The target is cysteine dioxygenase from Bacillus subtilis.

Target sequence: MELYECIQDIFGGLKNPSVKDLATSLKQIPNAAKLSQPYIKEPDQYAYGRNAIYRNNELEIIVINIPPNKETTVHDHGQSIGCAMVLEGKLLNSIYRSTGEHAELSNSYFVHEGECLISTKGLIHKMSNPTSERMVSLHVYSPPLEDMTVFEEQKEVLENS

Starting minibinder: MTWKEEAIRRLYSILAALHRLLSFLRYKQKKSGSGKDKALMKKLRGELDEIIVNIIDIIEELN

The two are predicted to dock like this:
């Protein structure tokens, strides 16, 4: 069975899905880690590999590969909600609060293989891999990503607060 | 900040704490030599997963 066939069967009929629908749908992909192997890209434009593999009017699906000690920017997803299932390794999810053009760290937690990271509308976060093995995850965003904002990370220091 | 924004911020803090507890239990379950403890930890992880889903549902209602 090929990954695109699974994706079309599971996601192709979704209309206005909730984050719960997205998480449930991701967990339905049989052998997701194995089926995703051909689609894992090494970093090119970013500090991590990113391969958008499926898109329809309702959603977009992306394979992410974060090498050891690499991370994304601190960002939101515009008007989109999202869910990411970890396929290999583990992912440190860091949640931020906006202070304007900056964002202040609120909390962090690990997401392990088979578990999902949920992004409700407006969530500001960073994904990082502080481990010695790569992290591979399968992401779905609804609607497809368009207008993400990147924030400057604000440290809790006495200057410029 | 609106009351909804503040509530969502607090709910994400609770969610983060629940995920940290899940990570702790996942680790202890793998390391335990007690079958009784392994079974209890597996049960507790399942119950916490359900709580996490409910927190997400509340956050979605506030958005």
């Amino acid at each position: 069975m090929e990954l695109y066939e699974c994706i079309q069967d599971i996601f192709g009929g979704l209309k206005n899905p909730s984050v719960k629908d997205l998480a449930t749908s991701l967990k339905q992909i049989p052998n997701a880690a194995k089926l995703s192997q051909p689609y894992i890209k090494e970093p090119d434009q970013y500090a991590y590999g990113r391969n958008a593999i499926y898109r329809n009017n309702e959603l977009e699906i992306i394979v992410i590969n974060i090498p050891p000690n690499k991370e994304t920017t601190v960002h939101d997803h515009g008007q989109s909600i999202g869910c990411a299932m970890v396929l290999e390794g583990k992912l440190l999810n860091s949640i931020y609060r906006s202070t304007g053009e900056h964002a202040e760290l609120s909390n962090s937690y690990f997401v392990h293989e088979g578990e999902c990271l949920i992004s409700t509308k407006g969530l500001i976060h960073k994904m990082s891999n502080p481990t010695s093995e790569r992290m591979v995850s399968l992401h779905v965003y609804s609607p497809p990503l368009e207008d993400m904002t990147v924030f400057e990370e604000q440290k809790e220091v006495l200057e410029n607060s | 900040m609106t009351w909804k924004e503040e509530a969502i911020r607090r709910l994400y803090s609770i969610l983060a704490a629940l995920h940290r507890l899940l990570s702790f239990l996942r680790y202890k379950q793998k390391k335990s030599g007690s079958g009784k403890d392994k079974a209890l930890m597996k049960k507790l992880r399942g119950e916490l997963d359900e709580i996490i889903v409910n927190i997400i549902d509340i956050i979605e209602e506030l958005n």

All structures and binding effects described here are computed predictions, not measurements.

Q: What does E50D do in the binder's second helix?

A: The predicted effect is neutral, so the starting design remains the current lead. Neither Glu50 nor the shorter Asp50 has a lasting contact with the target, which may explain why the length of this acid matters little.

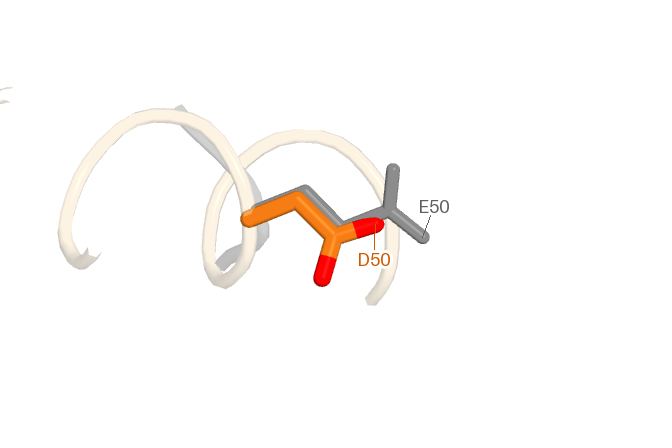
E50D, with the old side chain gray and the new one orange; target residues, blue in the close-ups, are too distant to appear here. The close-ups each come from a single predicted structure, whose polar contacts are dashed; only those that persist from model to model count as bonds in the text.

Q: How does A16T+R26H, in the first helix, fare?

A: It is disfavored by the calculation and is dropped. Thr16 rests against the target's Asn107 and Tyr109, as alanine does. His26 still lies against target His112 but lacks arginine's salt bridge to Glu115, and the binder's Tyr12 and Ser13 lose hydrogen bonds. This variant cannot separate the effects of the two replacements.

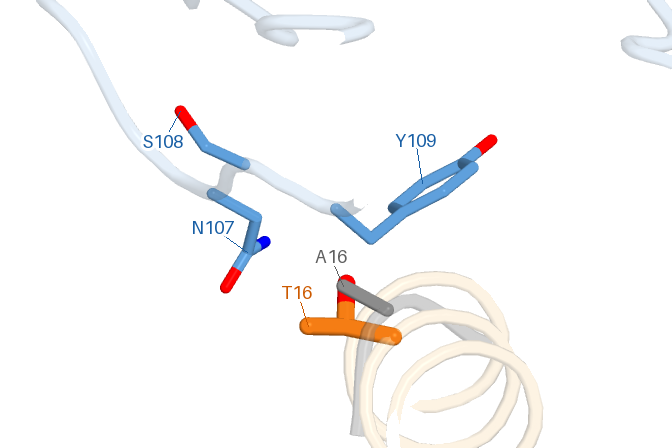
A16T beside target Asn107, Ser108 and Tyr109.

Q: What about I59L, late in the second helix?

A: This variant is expected to be a stronger binder and becomes the current lead. Ile59 packs against target Thr120, whereas Leu59 only grazes Ile118 and Thr120, so its own contacts do not explain the gain. The benefit may be indirect: the binder's Tyr12 and Leu15 now meet target Ile118, and its Glu60 hydrogen-bonds to the backbone of target Lys20.

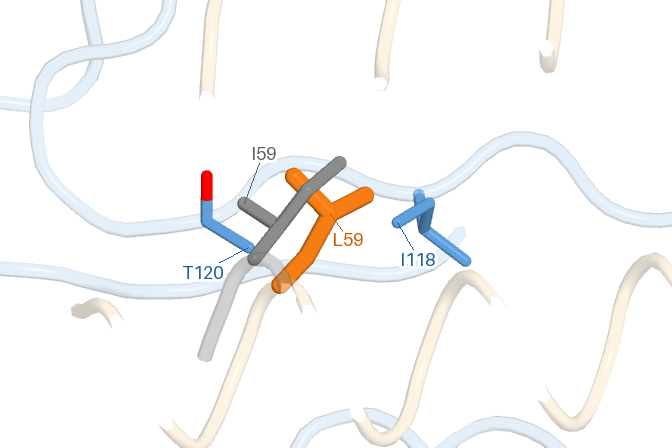
I59L with target Ile118 and Thr120.

Q: What happens when I56G removes a side chain from the second helix?

A: The calculation favors it, and Gly56 joins Leu59 in the current lead. Isoleucine sits against the target's Val19 and Ile118, which glycine hardly reaches. Elsewhere, binder Asp49 gains a salt bridge to target Lys27, Leu22 meets target Glu115, and Arg26 bonds to the backbone of target Glu113, although Tyr12 gives up contacts. Glycine usually destabilizes a helix, but removing bulk here may let the binder settle more snugly.

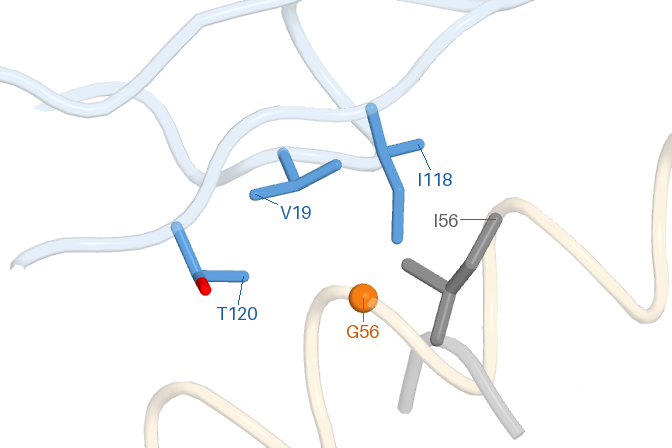
I56G with target Val19, Ile118 and Thr120.

Q: How does L22K+N63Y, in the first helix and at the binder's tail, compare?

A: It is about equal by the score and is not kept. Lys22 adds a salt bridge to target Glu115. Tyr63 retains asparagine's hydrogen bond to the backbone of target Lys121 and also lies against Thr120 and Lys121. Losses elsewhere, including the bond from binder Asp57 to the backbone of target Val19, may offset these gains.

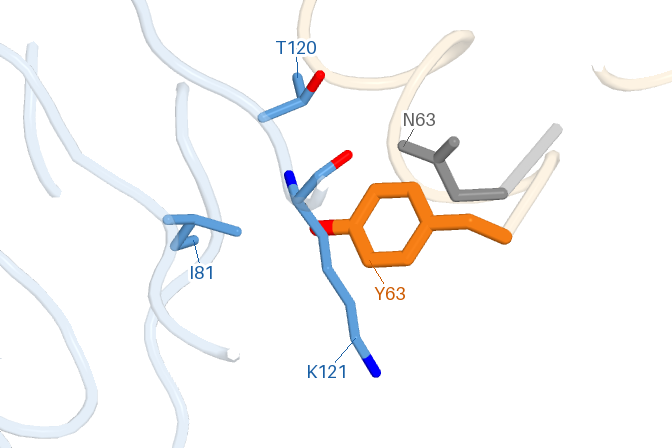
N63Y near target Ile81, Thr120 and Lys121.

Q: What follows from R20N+L22I in the first helix?

A: By the model, this variant is slightly less likely to bind, so the current lead stands. Arg20 hydrogen-bonds to target Asn107 and the backbone of Ser108, and the shorter asparagine makes neither bond. Ile22 only brushes target Glu115, where leucine packs. Either loss of reach could contribute.

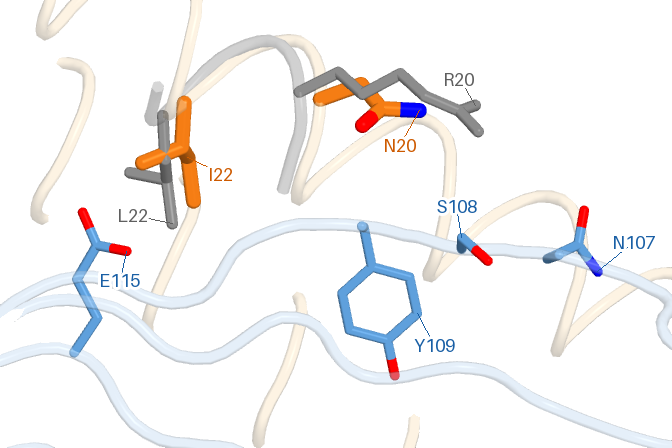
R20N+L22I with target Asn107, Ser108, Tyr109 and Glu115.

Q: What is the effect of N54Q in the second helix?

A: The calculation shows no real preference, and Asn54 stays. Asparagine only skims target Lys20, and the longer glutamine finds no stable partner, suggesting that this position lies at the margin of the interface.

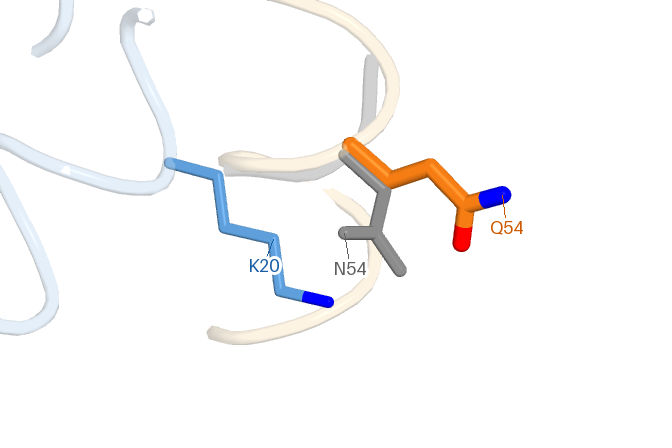
N54Q near target Lys20.

Q: How does L22H fare in the first helix?

A: Its predicted effect is probably negative, and Leu22 is retained. Histidine stays against target Glu115 and adds a hydrogen bond to it, so the local contacts offer no explanation. Any cost may arise elsewhere, as binder Arg26 loses its bond to target Glu113 and Glu60 stops packing against target Lys121.

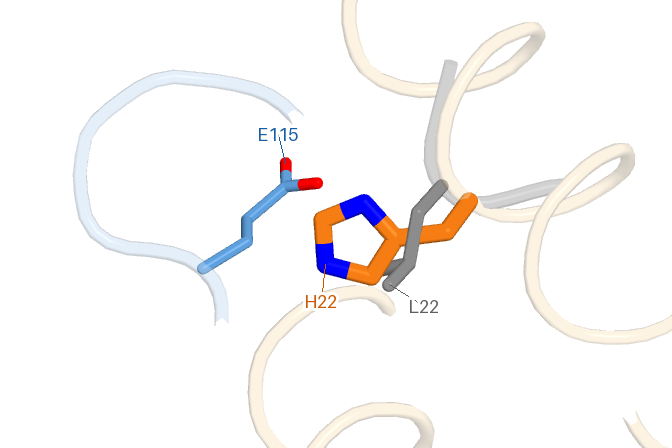
L22H beside target Glu115.

Q: What does R26H do on its own?

A: Predicted binding is about unchanged, and the current lead keeps Arg26. Histidine preserves the contact with target His112 but not the bond to the Glu113 backbone, while binder Arg45 gains a salt bridge to target Glu115. This casts suspicion on Thr16 in the earlier pair, though the current lead has changed since that comparison.

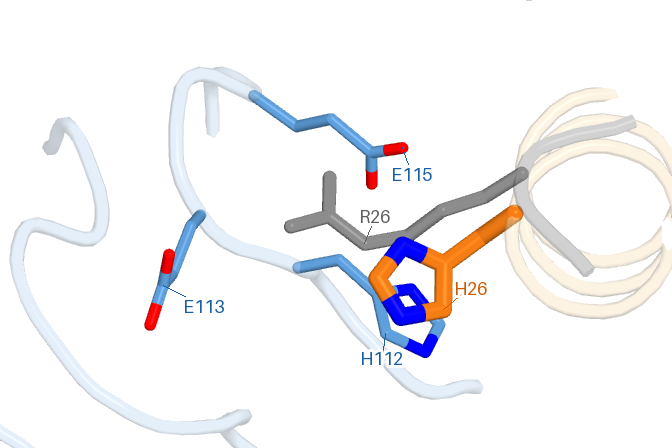
R26H with target His112, Glu113 and Glu115.

Q: What if D49Y+G56Y puts two tyrosines on the second helix?

A: The variant is expected to be a far weaker binder and is set aside. Tyr49 loses aspartate's salt bridge to target Lys27 and its hydrogen bond to the Cys116 backbone. Tyr56 presses against target Ile118, while binder Leu15, Leu22 and Arg26 lose contacts. A large ring at 56 may prop the surfaces apart, consistent with I56G, but either replacement could carry the penalty.

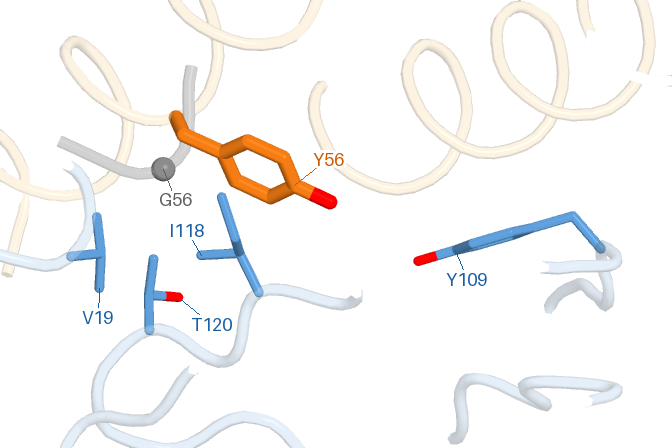
G56Y among target Val19, Tyr109, Ile118 and Thr120.

Q: What comes of R9E+D49Q, one replacement in each helix?

A: It is superior by the score, and both replacements enter the current lead. Arg9 has no regular target partner, whereas Glu9, with the opposite charge, forms a salt bridge to target Arg97. Gln49 trades aspartate's links to target Lys27 and Cys116 for packing against Glu115. The new charge pair may help, as may removing an acid near Glu115, but neither is tested alone.

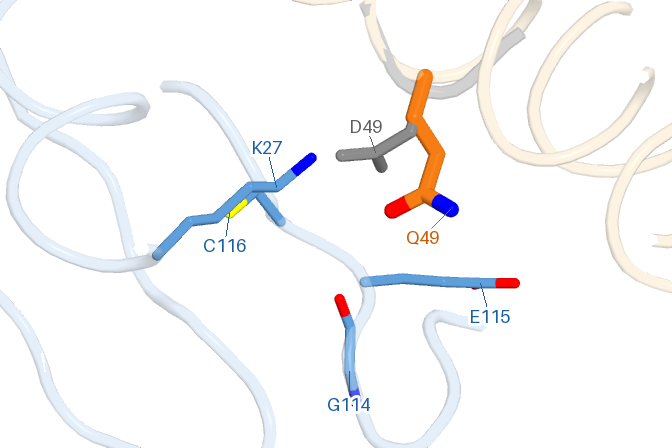
D49Q with target Lys27, Gly114, Glu115 and Cys116.

Q: How does R20Y, in the first helix, compare?

A: It is about as likely to bind, by the model, and Arg20 remains. Tyrosine loses the bond to target Asn107 but keeps the one to the Ser108 backbone. Together with the Asn20 variant, this suggests that reaching that backbone matters more than carrying a positive charge.

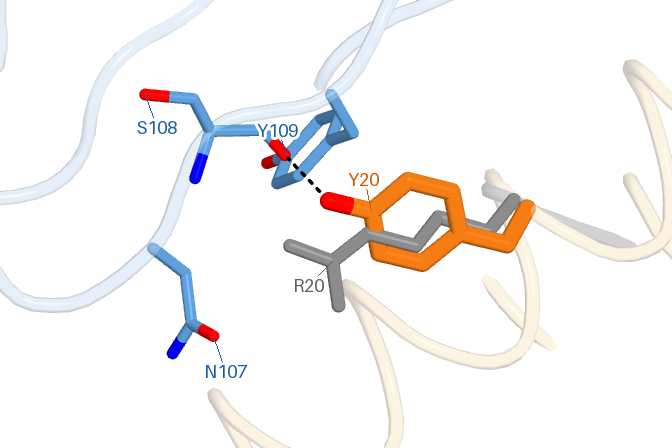
R20Y beside target Asn107, Ser108 and Tyr109.

Q: What happens when L59I restores the starting residue?

A: The predicted effect is slightly positive, and Ile59 is carried forward. Both isomers now pack against target Thr120, but with isoleucine the binder's Val53 and Asp57 also pack against target Val19. Since leucine is preferred in the starting design, the choice seems to depend on the intervening replacements, perhaps nearby Gly56.

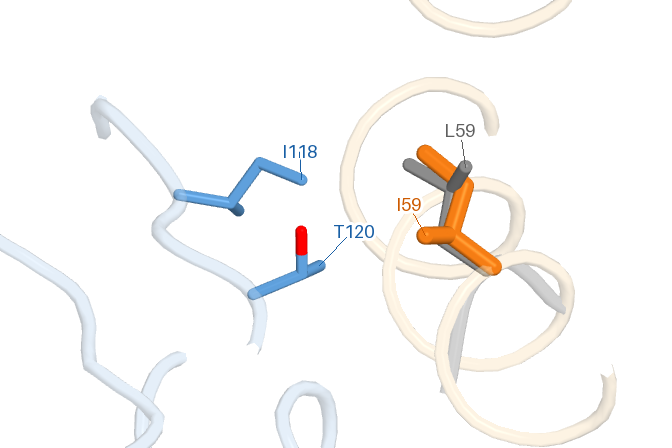
L59I with target Ile118 and Thr120.

Q: What does D57E change in the second helix?

A: It is neither favored nor disfavored by the calculation, so Asp57 stays. Both acids hydrogen-bond to the backbone of target Val19 and Lys20, while the packing shifts from Val19 to Lys20. The shared carboxylate appears to serve at either length.

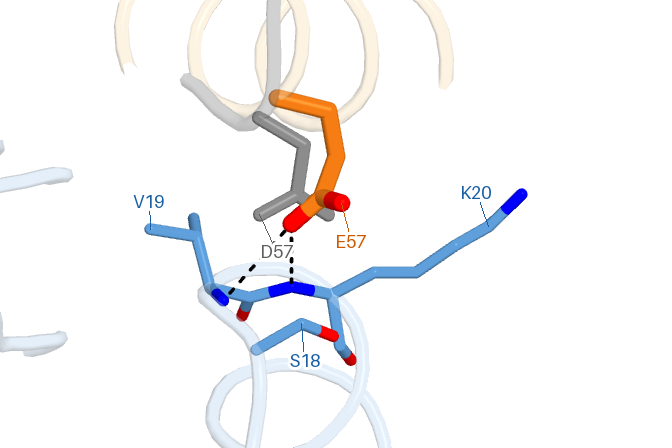
D57E near target Ser18, Val19 and Lys20.

Q: How does S23Q+V53M, spanning both helices, fare?

A: It is roughly level by the score and is not adopted. Gln23 lies against target His112 in place of serine's hydrogen bond. Met53 keeps valine's contacts with target Lys20 and Ala23, reaching Lys27 but leaving Val19. These look like even trades, though opposing effects could also cancel.

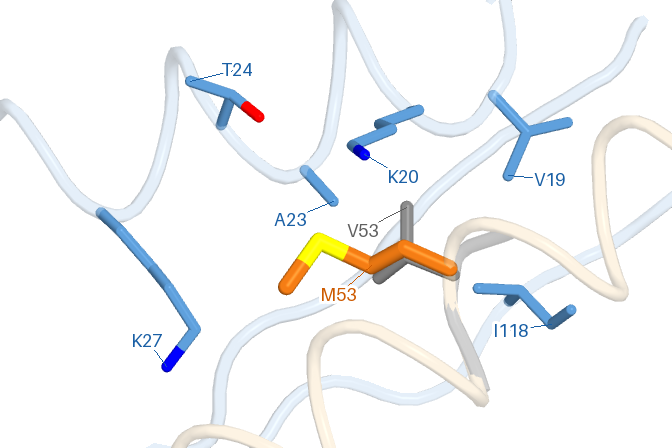
V53M among target Val19, Lys20, Ala23, Thr24, Lys27 and Ile118.

Q: Which design ranks highest overall?

A: The one carrying R9E+D49Q+I56G, with position 59 back at isoleucine. It is expected to be a far stronger binder than the start, and its interface is predicted with confidence.

Its sequence: MTWKEEAIERLYSILAALHRLLSFLRYKQKKSGSGKDKALMKKLRGELQEIIVNIGDIIEELN

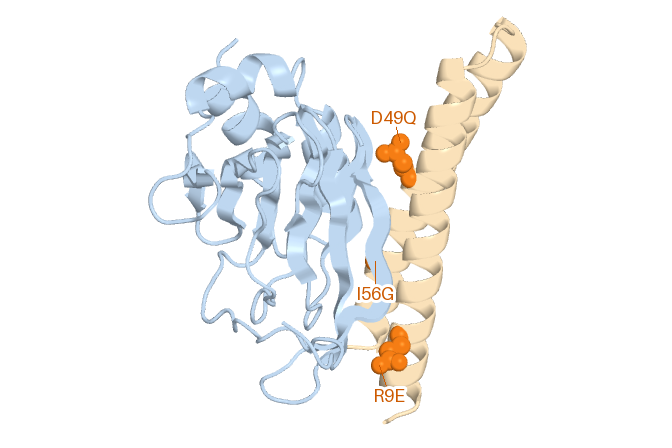
The final complex, with the target pale blue, the binder pale orange and side chains that differ from the start as orange spheres.

Q: What does this target want from a binder?

A: On the first helix, the predictions favor hydrogen-bonding side chains at 12, 20 and 23, facing target Thr120, Ser108 and His112, although glutamine packing at 23 is tolerated. Binder Leu15 covers target Ile118, Ala16 and His19 meet target Tyr109, and arginine or histidine at 26 lies against target His112.

On the second helix, they favor glycine at 56, with hydrophobic residues at 52, 53 and 59 against target Ile118, Val19 and Thr120. Acids at 57 and 60 bond to the target backbone at Val19, Lys20 and Lys121. Binder Arg45 pairs with target Glu115, and Gln49 and Glu9 are favored together.

The predictions argue most strongly against paired tyrosines at 49 and 56. More tentatively, they discourage histidine at 22, threonine at 16 and a short side chain at 20.